Antibody Fv design against a Kribbella flavida phosphopantetheine-binding protein

The target was a phosphopantetheine-binding protein from Kribbella flavida, or possibly one domain of it.

Target sequence: MEHLQQTWPDAFEETVRSLLPAYPAQQPLPPDASFRSVGLDSLGIMTLVMRLQQRFAVRFPPAVVAIANFETPAAAWRTVSAALDDNS

Starting heavy and light chains, each numbered sequentially: VH: QVQLVQSGAEVKKPGSSVKVSCKAFGGTFSNYLVSWVRQAPGQGLEWMGRIEVSYDSTNYAQKFQGRVTLIADKSTNTAYMELSSLRSEDTAVYYCAGMDITLLLGQEIIWGQGTMVTVSS VL: DIQMTQSPSSLSASVGDRVTITCRASQGVDVLVAWYQQKPEKAPKSLIYATTILGSGVPSRFSGSGSGTDFTLTISSLQPEDFATYYCQQQGNGGSTFGGGTKVEIK

Predicted starting complex, target first:
């Protein structure tokens, strides 16, 4: 049995899924597909950025808050992870 | 930066459809999210839906689901709103409003000048 | 859909007054809120987006605040050009709604 993606912590997964209440719980988040494929457009992605900052206690510089940096689950996690590394 | 210019006023009969255009000048149209908002005479603003140009991704207000269609034509830098099965209460000014989504924060929203649509027998 | 209850529906104020307009969302903790100014027979003008960020060229006497379900537009010292109707708008992944508007009139 193959399990869900192992590239990000549960806290990230929970935060993303909080904006996708209709997305099936058993279906993995596609790491390299646009968030639009799971029902999240650019305004939904802006909401996700705000929740990620809250959940991980980070602040993204304005230049980092760009669609390309949050377009997919993997891209969004890389951006959060980079912000966490800068704080350490 | 971007300017949005809408098509001219229209007079329509009940039961017909209207298609309002919103042409973008300047900026990069494919980076835009275009919202459609209407305002009946003497009334407030009413959100109808939005389209994200690059992804052809739409979101409609439940009230208009099934009657409104949003289209983005990247070859002409023009967004369209089509409203079908028109009724007298659809008489309103229809606005397009654009937001560059390349940088999610710090983006200015630009409004078109509005298009009056009158529905009367 | 999230409902936005805007209050008051109208108010009278004098130049120099501090004006506060509120919107209450029916739900949502991370609701993105925008504020618009509209003068008669004109398209709306964007004032505030993402709850607190001023639009380009918007005077600093305008400010937005709020969280959870309660959001506020404040005009710290009302000017003659500020007599207009103001609207809040929530924007999120599920769509958008406007408040009913607040007409600010000269006293």
């Amino acid at each position: 049995m193959e399990h869900l993606q192992q590239t990000w912590p549960d806290a990230f997964e929970e935060t993303v899924r909080s904006l996708l209440p209709a997305y099936p719980a058993q279906q993995p988040l596609p790491p390299d597909a646009s968030f639009r494929s799971v029902g999240l457009d650019s305004l939904g992605i802006m909401t996700l950025v705000m929740r990620l900052q809250q959940r991980f206690a980070v602040r993204f510089p304005p230049a980092v808050v760009a669609i390309a940096n949050f377009e997919t689950p993997a891209a969004a996690w890389r951006t959060v992870s980079a912000a966490l590394d800068d704080n350490s | 930066q971007v300017q949005l210019v809408q098509s001219g006023a229209e007079v329509k009969k009940p039961g017909s459809s209207v298609k309002v255009s919103c042409k973008a000048f300047g900026g990069t149209f494919s980076n835009y999210l275009v919202s459609w908002v209407r305002q009946a005479p003497g009334q407030g603003l009413e959100w109808m839906g939005r389209i994200e140009v690059s992804y052809d991704s739409t979101n409609y207000a439940q009230k208009f689901q099934g009657r409104v269609t949003l289209i983005a034509d990247k070859s002409t830098n023009t967004a369209y709103m089509e409203l079908s099965s028109l009724r007298s209460e659809d008489t309103a000014v229809y606005y397009c409003a654009g937001m560059d989504i390349t940088l999610l924060l710090g983006q200015e929203i630009i409004w078109g000048q509005g298009t009056m649509v009158t529905v009367s027998s | 859909d999230i409902q936005m209850t805007q209050s008051p529906s109208s108010l009278s104020a004098s130049v120099g007054d501090r004006v506060t307009i509120t919107c209450r969302a029916s739900q949502g903790v991370d609701v993105l809120v925008a504020w618009y100014q509209q003068k008669p027979e004109k398209a709306p003008k964007s004032l505030i987006y993402a709850t607190t960020i001023l639009g380009s060229g918007v005077p600093s006497r305008f400010s937005g605040s709020g969280s959870g379900t309660d959001f506020t537009l404040t005009i710290s010292s009302l000017q003659p050009e500020d007599f207009a109707t103001y609207y809040c708008q929530q924007q999120g992944n599920g769509g958008s709604t406007f408040g009913g508007g607040t007409k600010v009139e000269i006293k």

All structures and outcomes below are a model's predictions, plausible but never checked by experiment.

Trial 1, heavy S57G + L103Q with light N93R, performed about like the starting design in silico and was not kept. Light Arg93 still lay against target Leu40 and Gly44, trading asparagine's hydrogen bond to the Leu19 backbone for one from its own backbone to target Thr47. Heavy Gln103 loosened the contact with target Ala66, while heavy Ser57 had little contact to lose.

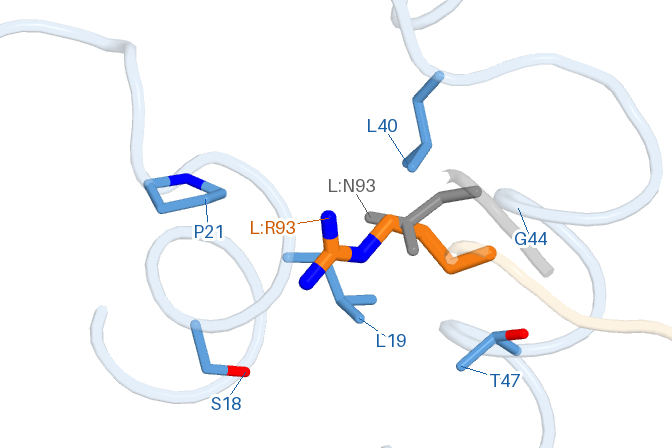
Light N93R near target Leu19, Leu40, Gly44 and Thr47, with the old side chain gray, the new one orange and the target blue. Each close-up shows one of several predicted models, with close polar atoms joined by dashes; only those that persist from model to model count as bonds in the text.

Trial 2, heavy E52P + S57G + T102V, gave a far poorer predicted binder and was discarded. Heavy Glu52 had formed a salt bridge with target Arg36 and hydrogen bonds with Ser42, which proline's side chain cannot make. That is a plausible cause, but the new complex was too uncertain to interpret.

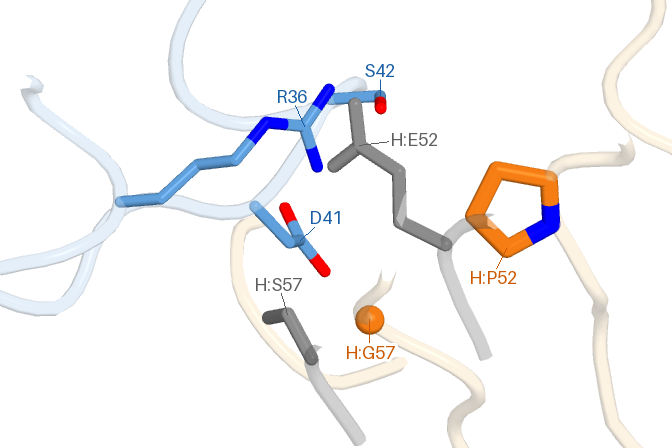
Heavy E52P + S57G near target Arg36, Asp41 and Ser42.

In trial 3, heavy L33K with light L32N was predicted to be harmful, so both leucines stayed. Heavy Leu33 had rested on target Leu43, and light Leu32 on target Met46 and Met50. Their polar replacements only grazed the target and probably suited this greasy surface less well.

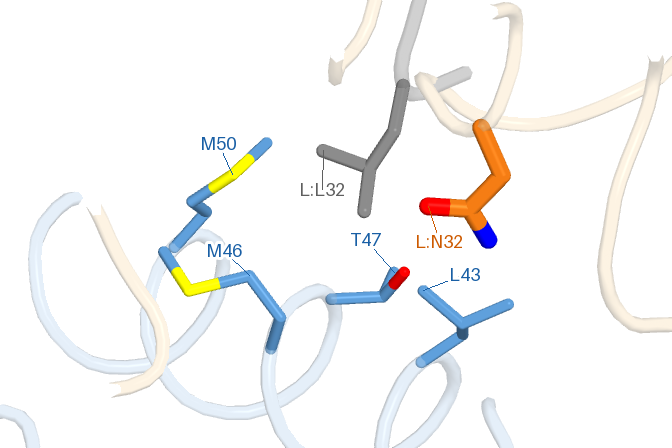
Light L32N near target Leu43, Met46 and Met50.

Trial 4 combined heavy L104F with light L32M + N93Q, made little predicted difference and was set aside. Heavy Phe104 kept hydrophobic contact with target Val65 and Ile67 but lacked leucine's backbone hydrogen bond to Val65. Light Met32 still met target Met50, and light Gln93 bonded to the target backbone at Gly39 instead of Leu19.

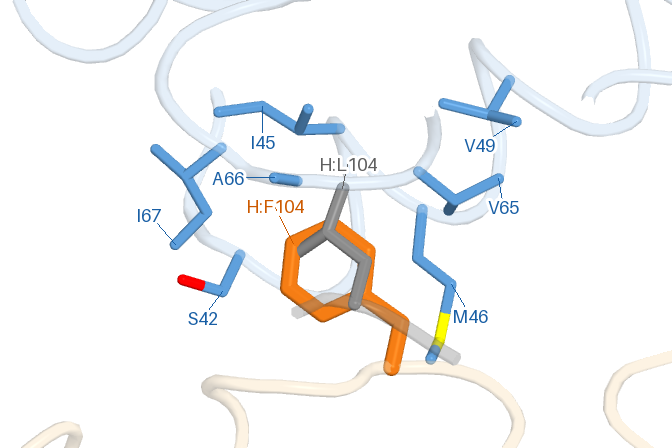
Heavy L104F near target Met46, Val65 and Ile67.

Light D30N + L32T, in trial 5, was predicted to be harmless but was not adopted. Light Asn30 replaced a salt bridge to target Arg51 with hydrogen bonds to Arg51 and the Ser18 backbone. Light Thr32 touched target Thr47 instead of the methionines. The new polar contacts may have offset the losses.

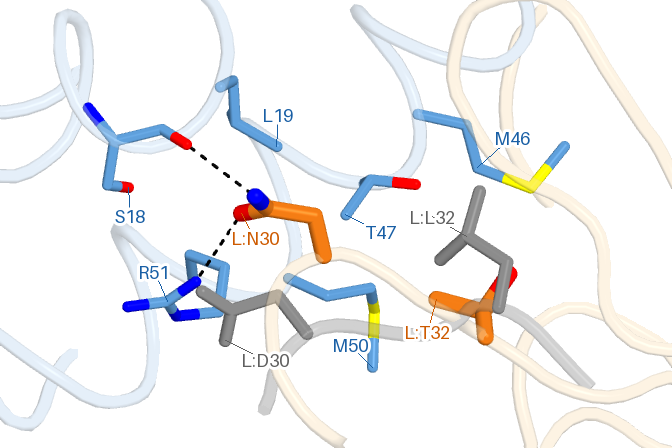
Light D30N + L32T near target Ser18, Thr47 and Arg51, with the old binder overlaid on the new pose.

Trial 6, heavy I101V + L105F with light V31Y, outperformed the start in silico and became the best design so far. Where heavy Leu105 had rested only on target Val65, phenylalanine also reached Met46, Val49 and Met50. Heavy Val101 added target Met46, and light Tyr31 added target Met50. Fuller coverage of this hydrophobic patch probably helped, though no change was tested alone.

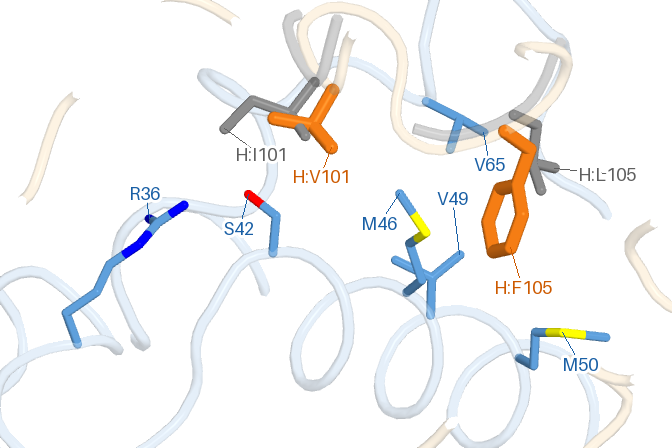
Heavy I101V + L105F near target Met46, Val49, Met50 and Val65.

Trial 7 paired heavy F29L with the light Y31V reversion and came out about level in silico, so neither was kept. Heavy position 29 had no lasting target contact either way. Light Val31 largely let go of target Met50, suggesting that the tyrosine was dispensable.

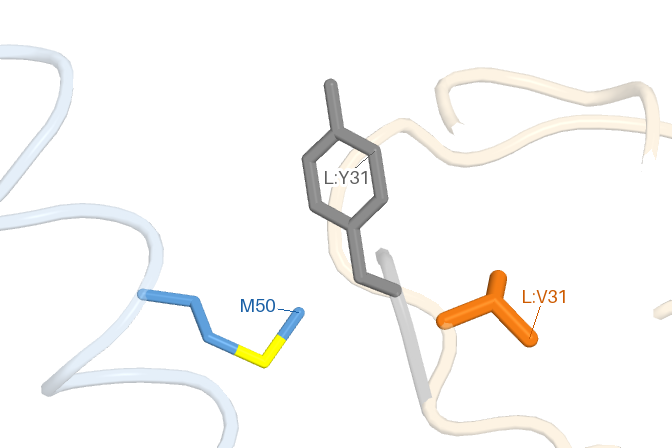
Light Y31V near target Met50.

In trial 8, heavy L103K + F105L with light N93S was predicted to be neutral and was not retained. Heavy Leu105 lost target Met46 but held Val49, Met50 and Val65, perhaps covering enough of the patch. Heavy Lys103 and light Ser93 gave up most of their predecessors' contacts without an evident net cost.

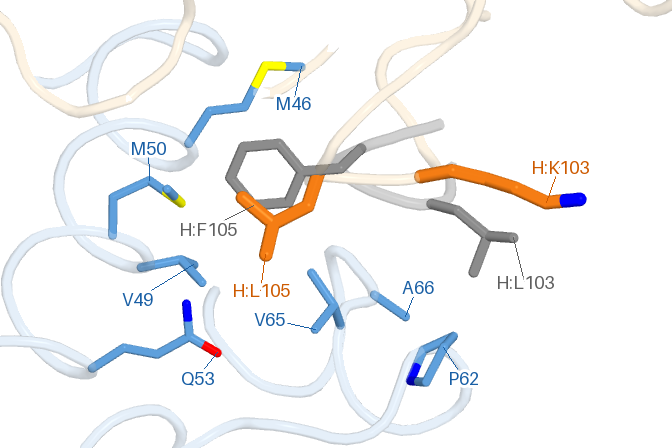
Heavy L103K + F105L near target Val49, Met50, Val65 and Ala66.

Trial 9, heavy E52D + L104R with light L32Y + Q91D, greatly underperformed the best design so far in silico and was rejected. Heavy Leu104 had nestled among target Ile45, Met46, Val65, Ala66, Ile67 and Phe70, a nonpolar site where arginine found no stable contact. The shorter heavy Asp52 kept its hydrogen bonds to target Ser42 but lost the Arg36 salt bridge. Both new light residues met target Leu43, and the binder shifted. Either heavy change could have contributed to the drop.

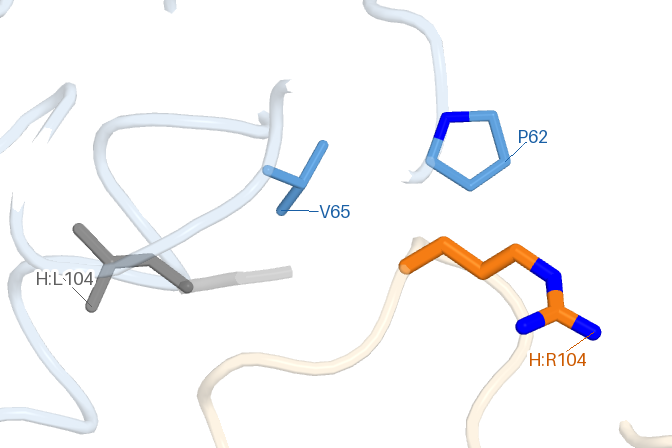
Heavy L104R near target Pro62 and Val65, with the old binder overlaid on the new pose.

Heavy L104D with light Q91V made trial 10 a poorer predicted binder, and it was dropped. Light Val91 touched target Leu43 as glutamine had. Heavy Asp104, however, disengaged, and the backbone hydrogen bond between heavy Thr102 and target Ile67 disappeared, as it had with arginine. The cost of burying either charge in a hydrophobic site would explain both results.

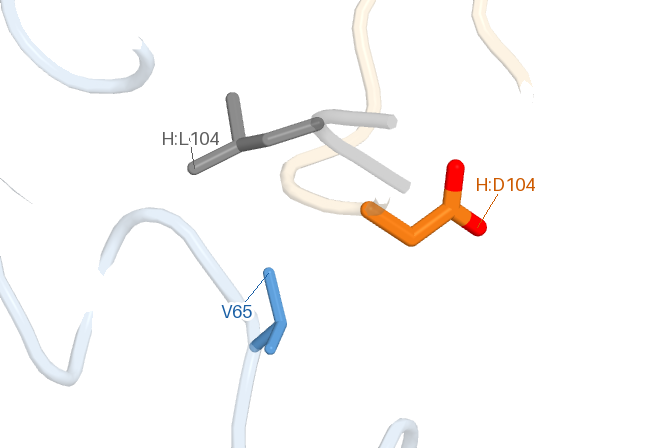
Heavy L104D near target Val65, with the old binder overlaid on the new pose.

Trial 11, heavy Q107S with light V29I + Y31V, was predicted to be helpful, and all three changes were carried forward. None of the new side chains engaged the target firmly, so their own contacts do not explain the gain. It may have been indirect: heavy Leu104 now reached target Phe60, while heavy Phe105 and light Ile53 reached target Pro62.

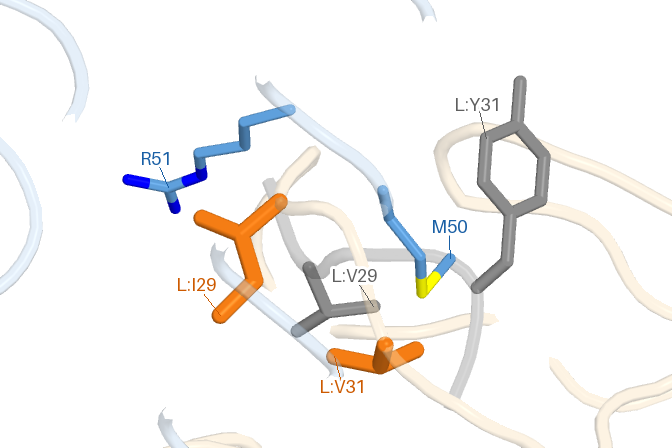
Light V29I + Y31V near target Met50 and Arg51.

Trial 12, heavy F105V with light Y49N + G92Y, underperformed in silico and was not kept. Heavy Val105 retained target Met46 and Met50 but lost Val49 and Pro62, suggesting that it was too short to span the patch. The altered light positions had little target contact before or after, although indirect effects remain possible. Heavy Glu52 also lost its bond to the target Ser42 backbone.

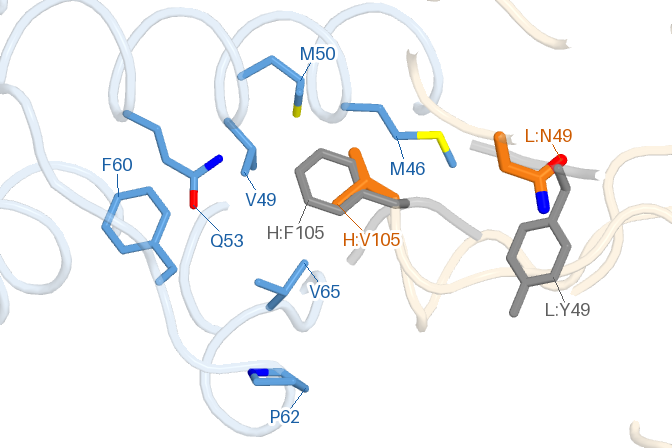
Heavy F105V and light Y49N near target Met46, Val49, Met50 and Pro62.

In trial 13, light D30G + G94R gave a better predicted binder, which became the best design so far. Light Gly30 gave up the salt bridge to target Arg51 and hydrogen-bonded through its backbone to target Thr47, while light Ile29 settled against Arg51. Light Arg94 made no lasting contact. Glycine may have let the loop fit more closely, but the two changes were not separated.

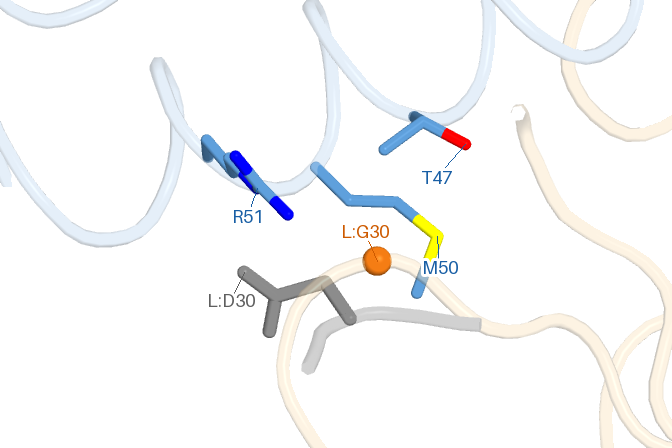
Light D30G near target Thr47, Met50 and Arg51.

Trial 14, heavy L33M + F105W with light I53E + G92D, outperformed that design in silico and replaced it. Heavy Trp105 preserved phenylalanine's contacts, extended to target Gln53 and hydrogen-bonded to the Phe60 backbone, presumably through its ring NH. Heavy Met33 added target Asp41 to the existing Leu43 contact. Light Glu53 stayed on target Pro62, light Asp92 remained peripheral, and light Gly30 lost its bond to target Thr47. The contacts point to the heavy changes, though the gain belongs to the whole set.

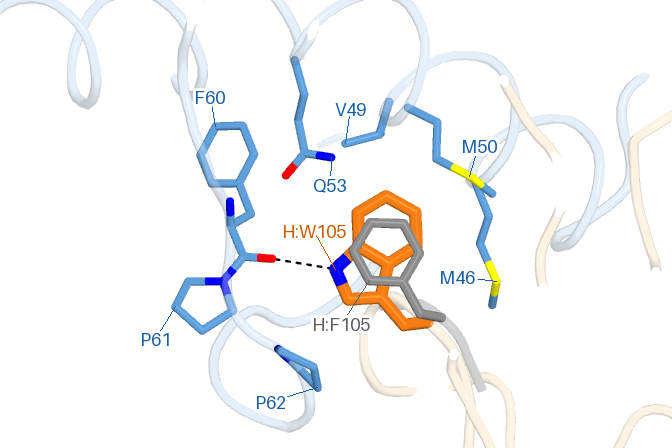
Heavy F105W near target Met46, Met50, Gln53, Phe60 and Pro62.

Trial 15, heavy S57T + V101L + L104F with light N93D, was predicted to be harmful and was discarded. Heavy Phe104 found other hydrophobic neighbors but lost target Phe60, Phe70 and the backbone bond to Val65. Heavy Leu101 lost target Met46, heavy Thr102 lost its bond to target Ile67, and heavy Thr57 stayed marginal. A new salt bridge from light Asp93 to target Arg51 did not compensate. Since phenylalanine had been tolerated in trial 4, the loop may have been crowded by several larger residues together.

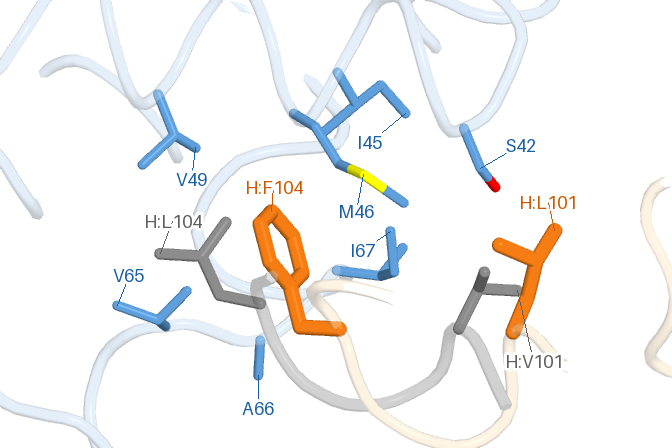
Heavy V101L + L104F near target Ser42, Met46, Val65 and Ile67.

The best design overall came from trial 14 and was a far better predicted binder than the start, with a confidently modelled interface. It carried heavy L33M + I101V + L105W + Q107S and light V29I + D30G + I53E + G92D + G94R.

Final sequences: VH: QVQLVQSGAEVKKPGSSVKVSCKAFGGTFSNYMVSWVRQAPGQGLEWMGRIEVSYDSTNYAQKFQGRVTLIADKSTNTAYMELSSLRSEDTAVYYCAGMDVTLLWGSEIIWGQGTMVTVSS VL: DIQMTQSPSSLSASVGDRVTITCRASQGIGVLVAWYQQKPEKAPKSLIYATTELGSGVPSRFSGSGSGTDFTLTISSLQPEDFATYYCQQQDNRGSTFGGGTKVEIK

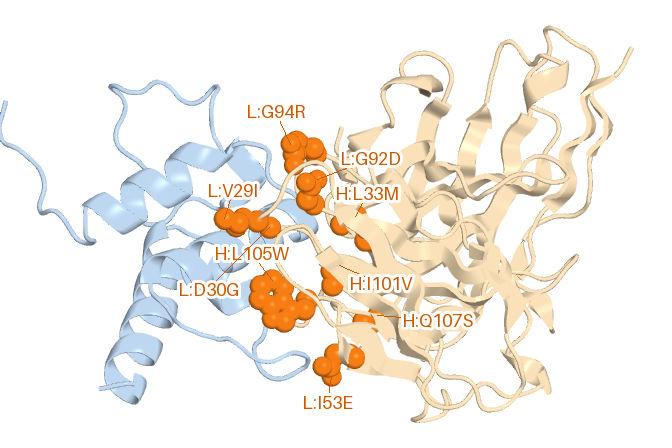
The final complex, with the target pale blue, the binder pale orange and side chains that differ from the start as orange spheres.

Against this target, the predictions favor a hydrophobic third heavy-chain loop: Val101 against target Ser42 and Met46, Leu104 among target Val49, Phe60, Val65 and Phe70, and a large residue such as Trp105 spanning target Met46, Met50 and Pro62. In the best design, backbone hydrogen bonds to target Val65 and Ile67 secured this loop. The predictions also favor keeping a nonpolar heavy residue 33 on target Leu43, with heavy Arg50 and Glu52 pairing with target Asp41 and Arg36, respectively. Light positions 30, 31 and 93 appeared more tolerant, and a salt bridge to target Arg51 was unnecessary. Although all were tested alongside other changes, the substitutions to avoid appear to be a charge at heavy 104 or 33, a residue as small as valine at heavy 105, replacement of heavy Glu52, and added bulk at heavy 101 and 104 together.